# Antibody Fv design against a RelE/ParE family toxin

The target was a type II toxin-antitoxin system RelE/ParE family toxin from Ignavibacteria.

Target sequence: MHKIEILASADKALKKINPKDRALIAGEINKLSKNPRPYGYKKLKGTKFYRIRIGNFRVIYQINNKKLLVLVVRIAHRKEVYKK

Starting design, numbered sequentially along each chain: VH: QVQLLESGGKLVKPGGSLRLSCAASGFSVNDYMMIWIRQAPGKGLEWISYIIPVLNIIIYADSLMGRFTISRDNAKNSLYLQMNSLRTEDTAVYYCARFDFIELPDGRPTIALGHWGQGTLVTVSS VL: DIVMTQSPLSLPVTPGEPASISCRSSQSLLDSNGDNLLEWYLQKPGQSPQLLIYLASNRFSGVPDRFSGSGSGTDFTLKISRVEAEDAGVYYCMQIDSDQITFGGGTKVEIK

Modelled complex:
């Protein structure tokens, strides 16, 4: 099982999301501990990042198999996820 | 067969403490957003707190001023509400409830508060 | 906090007739996905509340089609097309658009 860690900026973004979407997003993040490449995942071309979708939201994360770690780096609405 | 059963409600003096339990069956408390709601006699519904167990997200009603603590015990598959510094205005039936996961016709997920316990009465009186 | 205002406070209804209940929020409940984060409940006498409608207009599993929800933003309506005796009770709206979850004050539907 992979340990889940969340960058402070992603945690801060999650705190601004309504309770419904927050609950859905948190549930999908938790599933990454058992399977870091779940159904519907995508590896972002030319990067070390992976992405899952929850409604109109995207969770961007990295997988470190040596440390058995999933690091959540960004949580954003699909319109906003790639601006930076 | 999702079921929620609250227990622990009783008569308590002002300033006292009380711990309520919500025993869950048919699902794991660790997998669902769960919520405490109360109803004073003859009054409407008032939200107390919710927990999203994944990532330990816990939010309280601002009006409680830190007097209540929500928690869970995965081994007993139960949700708890620890109530401290009780006041007469805390007299109410206390409900636990669970949000259901729902797939909309267009395939998008959502949640809705679909399962409620029967409630347990807390009376705070001299 | 988002204030939820229901009207009327009490609604006597003859069986077979329609009923309409209003819920207004102090700010929009429309989220970034275009969903209205409002639910409707019925609390029958002596019972726990039960979910009727979620996302303002979707009937929950097992809820009869005589119940319908409508509205968007700040103004929402629950309609019962033909009231039955078992529909008596107090109806509540609730918002989950903010972390401070709030309910309307309730509308008591009484069968005449």
């Amino acid at each position: 099982m992979h340990k889940i860690e969340i960058l402070a900026s992603a945690d801060k973004a999650l705190k601004k999301i309504n309770p419904k979407d927050r609950a859905l997003i948190a549930g999908e993040i938790n599933k990454l501990s058992k399977n870091p490449r779940p159904y519907g995942y995508k590896k972002l071309k030319g990067t070390k990042f992976y992405r899952i979708r929850i409604g109109n939201f995207r969770v961007i994360y990295q997988i470190n198999n040596k440390k058995l770690l999933v690091l959540v780096v960004r949580i954003a609405h699909r319109k906003e996820v790639y601006k930076k | 067969q999702v079921q929620l059963l609250e227990s622990g409600g009783k008569l308590v003096k002002p300033g006292g403490s009380l711990r309520l339990s919500c025993a869950a069956s048919g699902f794991s408390v660790n997998d669902y957003m769960m919520i405490w709601i109360r109803q004073a006699p003859g009054k409407g519904l008032e939200w107390i707190s919710y927990i999203i167990p994944v990532l330990n997200i816990i939010i309280y009603a601002d009006s409680l001023m830190g007097r209540f603590t929500i928690s869970r015990d995965n081994a007993k598959n139960s949700l708890y509400l620890q109530m401290n510094s009780l006041r007469t205005e805390d007299t109410a039936v206390y409900y636990c409830a669970r949000f259901d996961f729902i797939e909309l016709p267009d395939g998008r997920p959502t949640i809705a508060l679909g399962h409620w316990g029967q409630g347990t009465l807390v009376t705070v009186s001299s | 906090d988002i204030v939820m205002t229901q009207s009327p406070l009490s609604l006597p209804v003859t069986p077979g007739e329609p009923a309409s209940i209003s819920c207004r929020s102090s700010q929009s409940l429309l989220d970034s996905n275009g969903d209205n984060l409002l639910e409707w409940y019925l609390q029958k006498p002596g019972q726990s509340p039960q979910l009727l409608i979620y996302l303002a207009s979707n009937r929950f599993s097992g809820v009869p089609d005589r119940f319908s929800g409508s509205g968007s933003g700040t103004d929402f309506t629950l309609k019962i097309s033909r009231v039955e005796a078992e529909d008596a009770g107090v109806y509540y709206c609730m918002q989950i658009d903010s972390d401070q979850i709030t309910f309307g004050g309730g509308t008591k539907v009484e069968i005449k």

All structures and binding outcomes here were computed, and experiments might show something different.

## VH Asp106→Asn, VL Asp97→Val and VL Ser98→Gln

VH Asp106 had no lasting target contact, VL Asp97 grazed target Asn18 and Pro19, and VL Ser98 grazed the same proline. The variant was a better predicted binder and became the working design. The new residues stayed peripheral, but VH Asp31 gained a hydrogen bond to target Asn30 and VH Ile57 reached target Leu14. No single change could be credited.

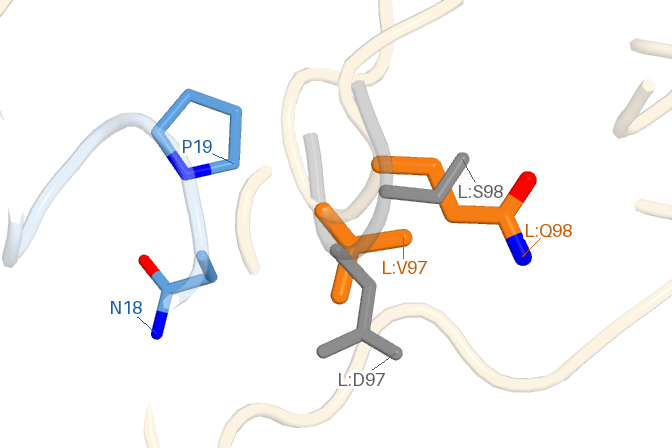
VL Asp97→Val and VL Ser98→Gln by target Asn18 and Pro19, with old side chains gray, new ones orange and target residues blue. Throughout, dashed lines are the polar contacts of just the one model drawn; a bond that most other predictions lack is treated as absent in the text.

## VH Ile52→Val, VH Phe101→Leu and VH Thr110→Arg

VH Ile52 lay against target Arg22 and Ala23, VH Phe101 covered target Leu24, and VH Thr110 brushed target Lys20 and Leu24. Predicted affinity decreased sharply, and no reliable complex emerged. Smaller hydrophobic side chains may have loosened the fit, and the arginine may have repelled target Lys20.

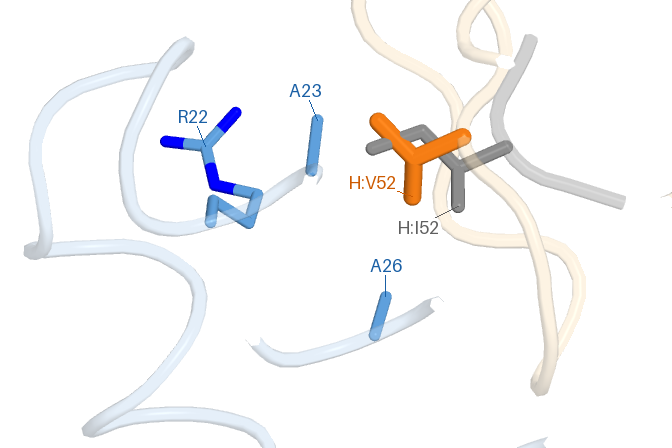
VH Ile52→Val beside target Arg22, Ala23 and Ala26.

## VH Val54→Tyr, VH Thr110→Asp and VL Asp99→Tyr

VH Val54 rested on target Ala26 and Asn30, VH Thr110 bordered target Lys20 and Leu24, and VL Asp99 formed a salt bridge with target Arg22. By the model, this variant was far less likely to bind than the working design. Its placement was uncertain, though losing the salt bridge and adding bulky rings were plausible causes.

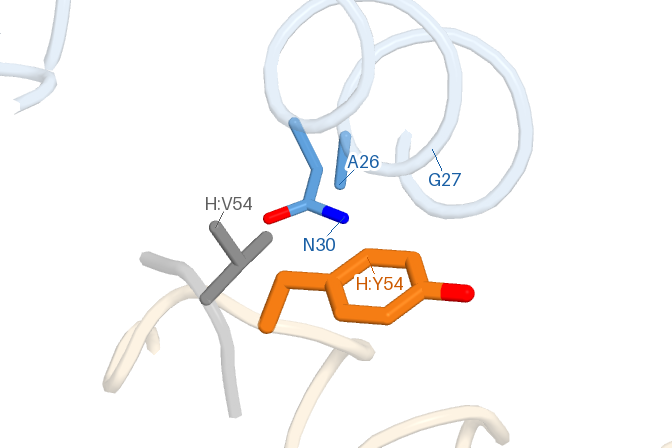
VH Val54→Tyr near target Ala26, Gly27 and Asn30.

## VH Asn30→Glu, VH Ile52→Gly and VL Leu37→Trp

VH Asn30 skimmed the target's own Asn30, VH Ile52 met target Arg22 and Ala23, and VL Leu37 flanked target Lys20. The modelled interaction became much weaker, with no dependable binding geometry. Glycine may have left a cavity, while tryptophan may have crowded the lysine.

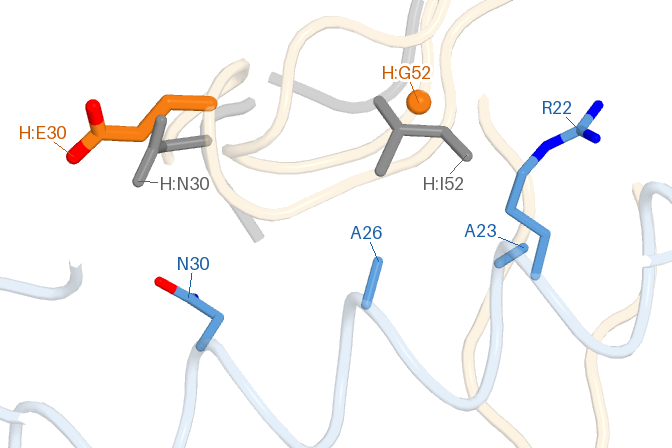
VH Ile52→Gly and VH Asn30→Glu with target Arg22, Ala23, Ala26 and Asn30.

## VH Pro109→Leu, VL Asp35→Leu and VL Leu37→Thr

VH Pro109 touched target Leu24, while target Lys20 had a salt bridge with VL Asp35 and nonpolar contact with VL Leu37. The result was a poorer predicted binder. VH Leu109 still reached target Leu24, but both new VL residues only grazed the lysine. Stripping a charge partner and packing from that lysine probably contributed.

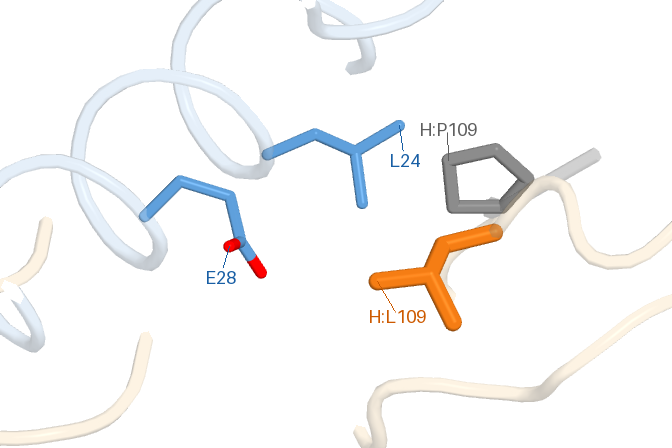
VH Pro109→Leu near target Leu24 and Glu28.

## VH Ile59→Leu, VH Ile111→Leu and VL Asn33→Val

VH Ile59 brushed target Arg22, VH Ile111 nestled among target Lys20, Ala23 and Leu24, and VL Asn33 hydrogen-bonded to target Asp21 and Asn56. Predicted affinity fell steeply. VH Leu111 made a backbone hydrogen bond to target Lys20 but no longer packed against target Ala23. VL Val33 lay against target Asn56 and His77 without the former hydrogen bonds. Either loss could have mattered.

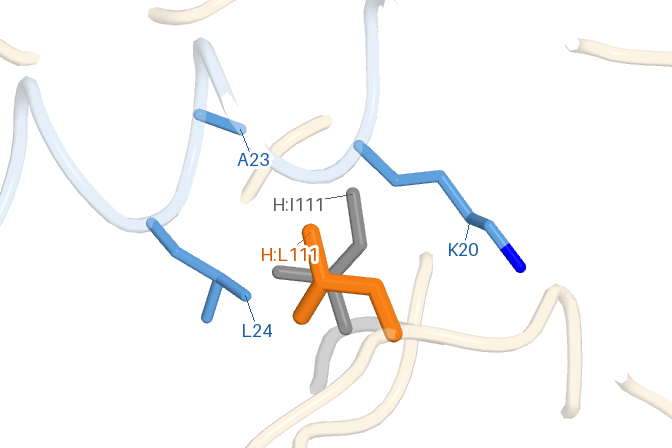
VH Ile111→Leu among target Lys20, Ala23 and Leu24.

## VH Tyr50→Phe

VH Tyr50 sat against target Pro19 and hydrogen-bonded to target Arg22. Removing its hydroxyl weakened the modelled interaction. Phenylalanine kept the proline contact but lost the hydrogen bond, suggesting that the polar tip of the ring helped hold the arginine.

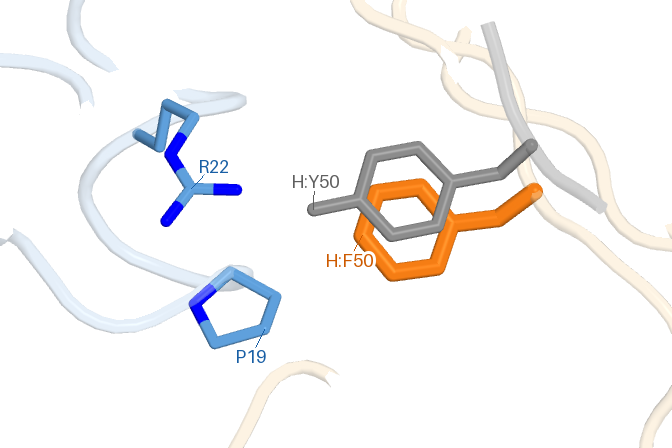
VH Tyr50→Phe beside target Pro19 and Arg22.

## VL Asp99→Asn

VL Asp99 supplied the salt bridge to target Arg22. Its neutral counterpart gave a much poorer predicted binder. Asparagine hydrogen-bonded to that arginine and to the backbone of target Lys15, which implied that hydrogen bonding could not substitute for the negative charge.

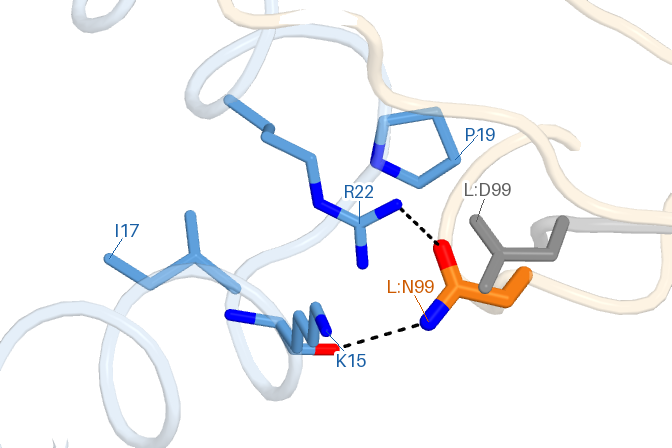
VL Asp99→Asn with target Lys15, Ile17, Pro19 and Arg22.

## VH Ile111→Asn

VH Ile111 filled the space beside target Lys20, Ala23 and Leu24. With asparagine there, the model made binding far less likely. The new residue hydrogen-bonded to target Lys20, but the target Ala23 contact disappeared and VH Pro109 came away from target Leu24. This largely nonpolar patch seemed to need isoleucine's shape and hydrophobicity more than added polar bonds.

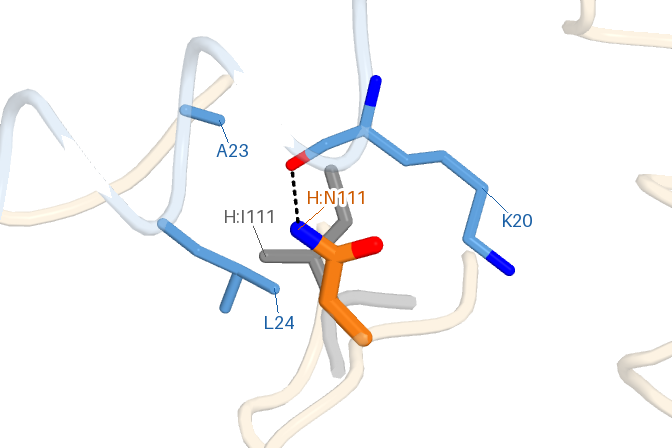
VH Ile111→Asn against target Lys20, Ala23 and Leu24.

## VH Asn30→Thr, VH Pro109→Phe and VL Asn33→Val

VH Asn30 grazed target Asn30, VH Pro109 met target Leu24, and VL Asn33 hydrogen-bonded to target Asp21 and Asn56. A large decrease in predicted affinity followed, leaving no trustworthy structure to explain it. Both variants containing VL Val33 fared badly, but neither isolated that change.

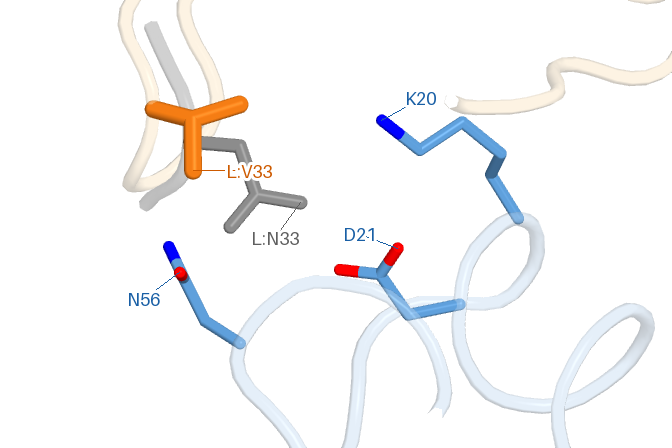
VL Asn33→Val near target Lys20, Asp21 and Asn56.

## VH Pro105→Glu

VH Pro105, in CDR-H3, made no persistent contact with the target. Predicted affinity increased, and the change joined the working design. Glutamate also stayed clear of the target, so contacts did not explain the gain. Altered loop flexibility or long-range attraction to basic target residues was possible.

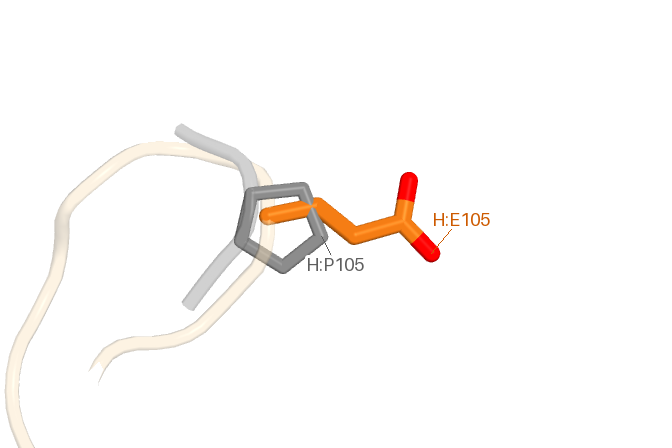
VH Pro105→Glu, with no target residue near enough to draw.

## VH Phe101→Leu, VH Pro109→Ile and VL Asn33→Ser

VH Phe101 and VH Pro109 both leaned on target Leu24, while VL Asn33 now only skimmed target Lys20, Asp21 and Asn56. The modelled interaction was far weaker than in the updated working design. VH Ile109 kept its contact and VL Ser33 hydrogen-bonded to target Asn56, but VH Leu101 scarcely reached target Leu24. Loss of the aromatic ring was one likely contributor.

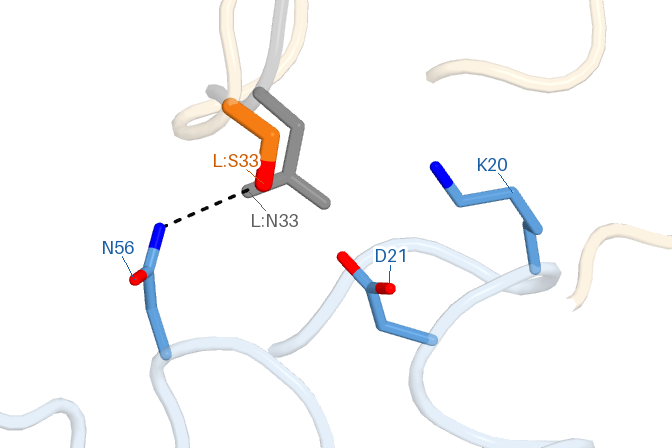
VL Asn33→Ser beside target Lys20, Asp21 and Asn56.

## VH Ile111→Arg

VH Ile111 still contacted target Lys20, Ala23 and Leu24. Arginine made the Fv a far poorer predicted binder that could not be placed reliably. A long, positive side chain probably suited neither the nonpolar patch nor the neighbouring lysine.

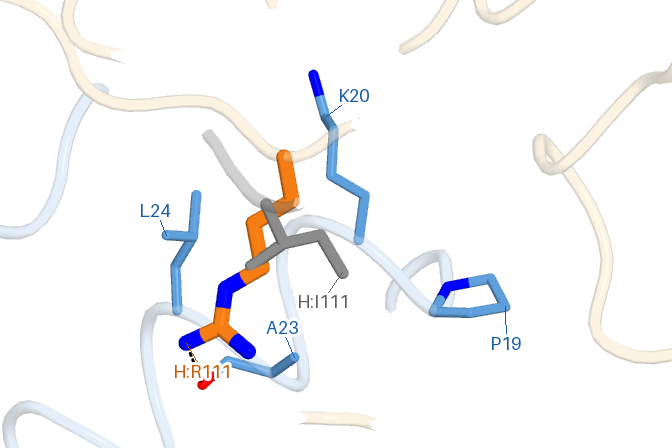
VH Ile111→Arg with target Pro19, Lys20, Ala23 and Leu24.

## VH Thr110→Ile

VH Thr110 made only glancing contact with target Lys20 and Leu24. Predicted affinity decreased greatly. Isoleucine remained marginal to the interface, but adjacent VH Ile111 lost target Ala23 and VH Asp31 lost its hydrogen bond to target Asn30. Threonine may therefore have acted indirectly, by supporting the shape of CDR-H3.

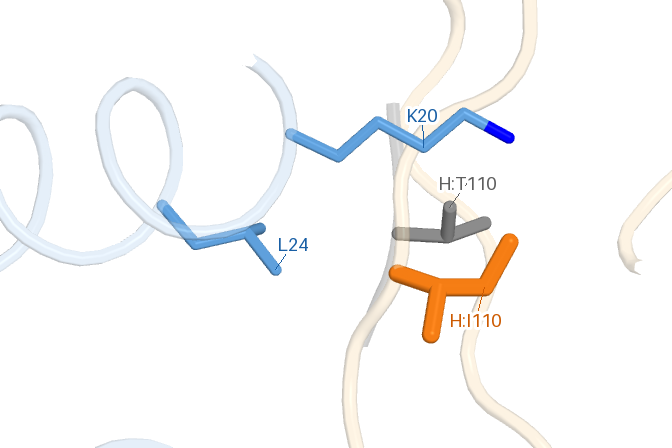
VH Thr110→Ile near target Lys20 and Leu24.

## VH Ile111→Asp, VL Asp35→Trp and VL Ile96→Trp

VH Ile111 lay among target Lys20, Ala23 and Leu24, VL Asp35 paired with that lysine, and VL Ile96 rested on target Pro19. Binding became much less likely, by the model. The Fv adopted a different position, with VH Asp111 at target Leu7 and Ser9, VL Trp35 near target Glu5, and VL Trp96 on target Ala8 and Lys12. The original site apparently could not accommodate the combined charge and bulk.

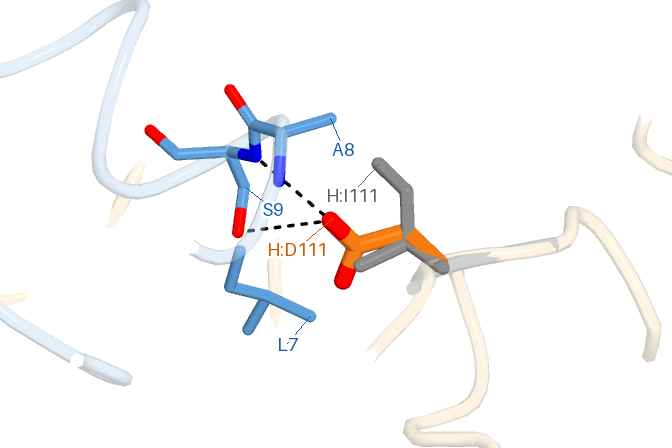
VH Ile111→Asp by target Leu7, Ala8 and Ser9, with the old binder laid onto the new pose.

## VH Asp31→Ser, VH Ile52→Thr and VH Pro109→Lys

VH Asp31 hydrogen-bonded to target Asn30, VH Ile52 covered target Arg22 and Ala23, and VH Pro109 touched target Leu24. The modelled interaction grew stronger, and all three changes entered the working design.

VH Ser31 preserved the hydrogen bond and VH Thr52 retained the arginine contact. Nearby, VH Pro53 settled onto target Ala26 and Gly27, and VH Val54 reached target Ile4. VH Lys109 lay along target Leu24 and added a salt bridge to target Glu28, despite approaching the like-charged target Lys31. Lysine's hydrocarbon stem and charged tip plausibly suited this spot, although the CDR-H2 repacking could also have driven the gain.

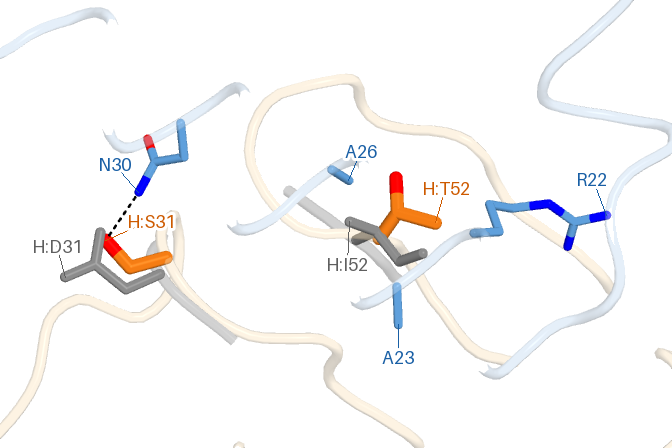
VH Ile52→Thr and VH Asp31→Ser with target Arg22, Ala23, Ala26 and Asn30.

## VH Pro53→Ile, VH Glu105→Pro and VL Val97→Pro

VH Pro53 sat on target Ala26 and Gly27, VH Glu105 had no stable contact, and VL Val97 grazed target Asn18 and Pro19. This variant was a much poorer predicted binder than the new working design. VH Ile53 met target Ala26 and Asn30, while VH Ser31 lost its hydrogen bond and VH Thr52 lost target Arg22. Disturbing CDR-H2 and reversing the earlier gain at VH position 105 may both have contributed.

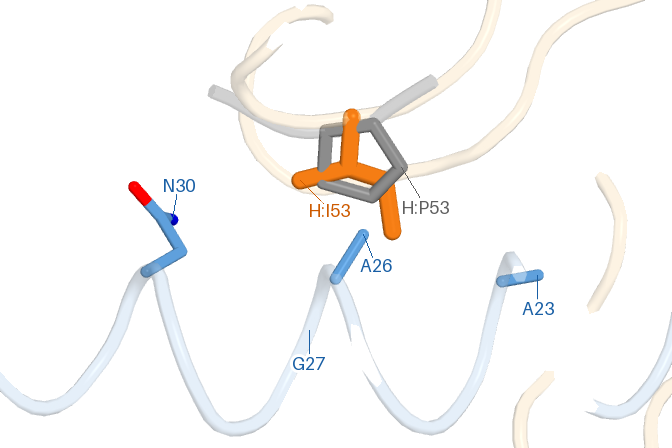
VH Pro53→Ile near target Ala23, Ala26, Gly27 and Asn30.

## VL Asp31→Asn, VL Asp35→Lys and VL Asp99→Asn

VL Asp31 and VL Asp35 formed salt bridges with target Lys20, as VL Asp99 did with target Arg22. Predicted affinity dropped heavily, and the model found no convincing arrangement. Neutralizing or reversing these charges probably removed key attractions, consistent with VL Asp99→Asn alone.

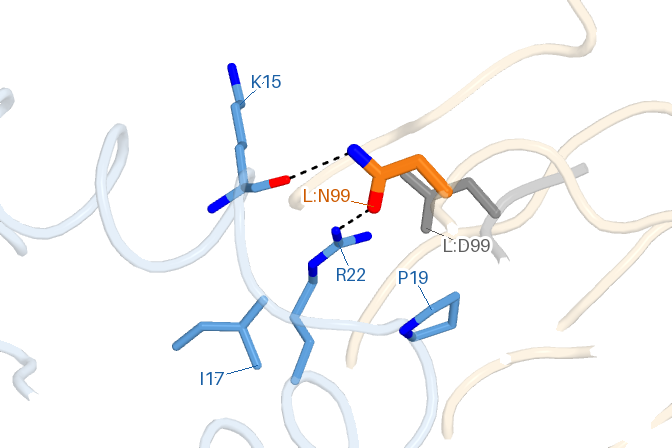
VL Asp99→Asn beside target Lys15, Ile17, Pro19 and Arg22.

## The final design

The best design carried VH Asp31→Ser, Ile52→Thr, Pro105→Glu, Asp106→Asn and Pro109→Lys, together with VL Asp97→Val and Ser98→Gln. It was a far better predicted binder than the start, with a confidently modelled interface.

Final sequence: VH: QVQLLESGGKLVKPGGSLRLSCAASGFSVNSYMMIWIRQAPGKGLEWISYITPVLNIIIYADSLMGRFTISRDNAKNSLYLQMNSLRTEDTAVYYCARFDFIELENGRKTIALGHWGQGTLVTVSS VL: DIVMTQSPLSLPVTPGEPASISCRSSQSLLDSNGDNLLEWYLQKPGQSPQLLIYLASNRFSGVPDRFSGSGSGTDFTLKISRVEAEDAGVYYCMQIVQDQITFGGGTKVEIK

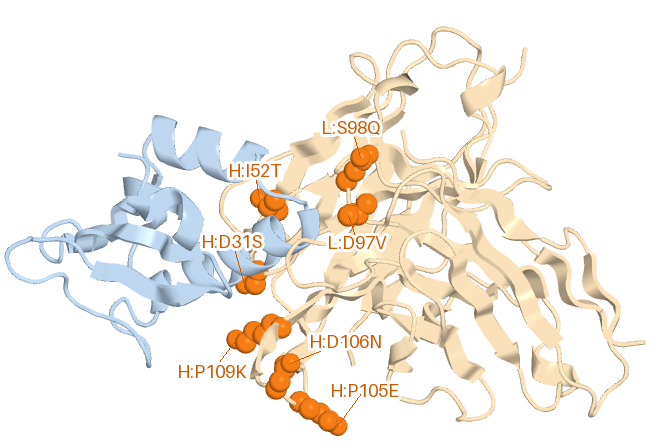
The final complex, with the target pale blue, the binder pale orange and side chains that differ from the start as orange spheres.

## What the predictions favored

The predictions favored acidic partners for the basic residues on the target helix: VL Asp31 and Asp35 for target Lys20, and VL Asp99 for target Arg22. Single changes supported both the charge of VL Asp99 and the hydroxyl of VH Tyr50.

Beside these, they favored closely fitted nonpolar side chains. VH Ile111, Phe101 and Met33 covered the patch around target Ala23 and Leu24, VL Leu37 flanked target Lys20, and VL Ile96 met target Pro19. VH Pro53, Val54, Leu55 and Ile57 extended the packing along the helical surface and onto the neighbouring strand. VH Ser31, Thr52 and Lys109 were favored as a set, with the lysine reaching target Glu28. Outside the main contacts, the model preferred glutamate at VH position 105 and threonine at VH position 110.

The predictions argued against neutralizing the salt-bridging VL aspartates or replacing VH Ile111, especially with a polar or charged residue. Evidence against shrinking VH Phe101 or adding large aromatics to the interface was less direct, since those changes came only in combinations.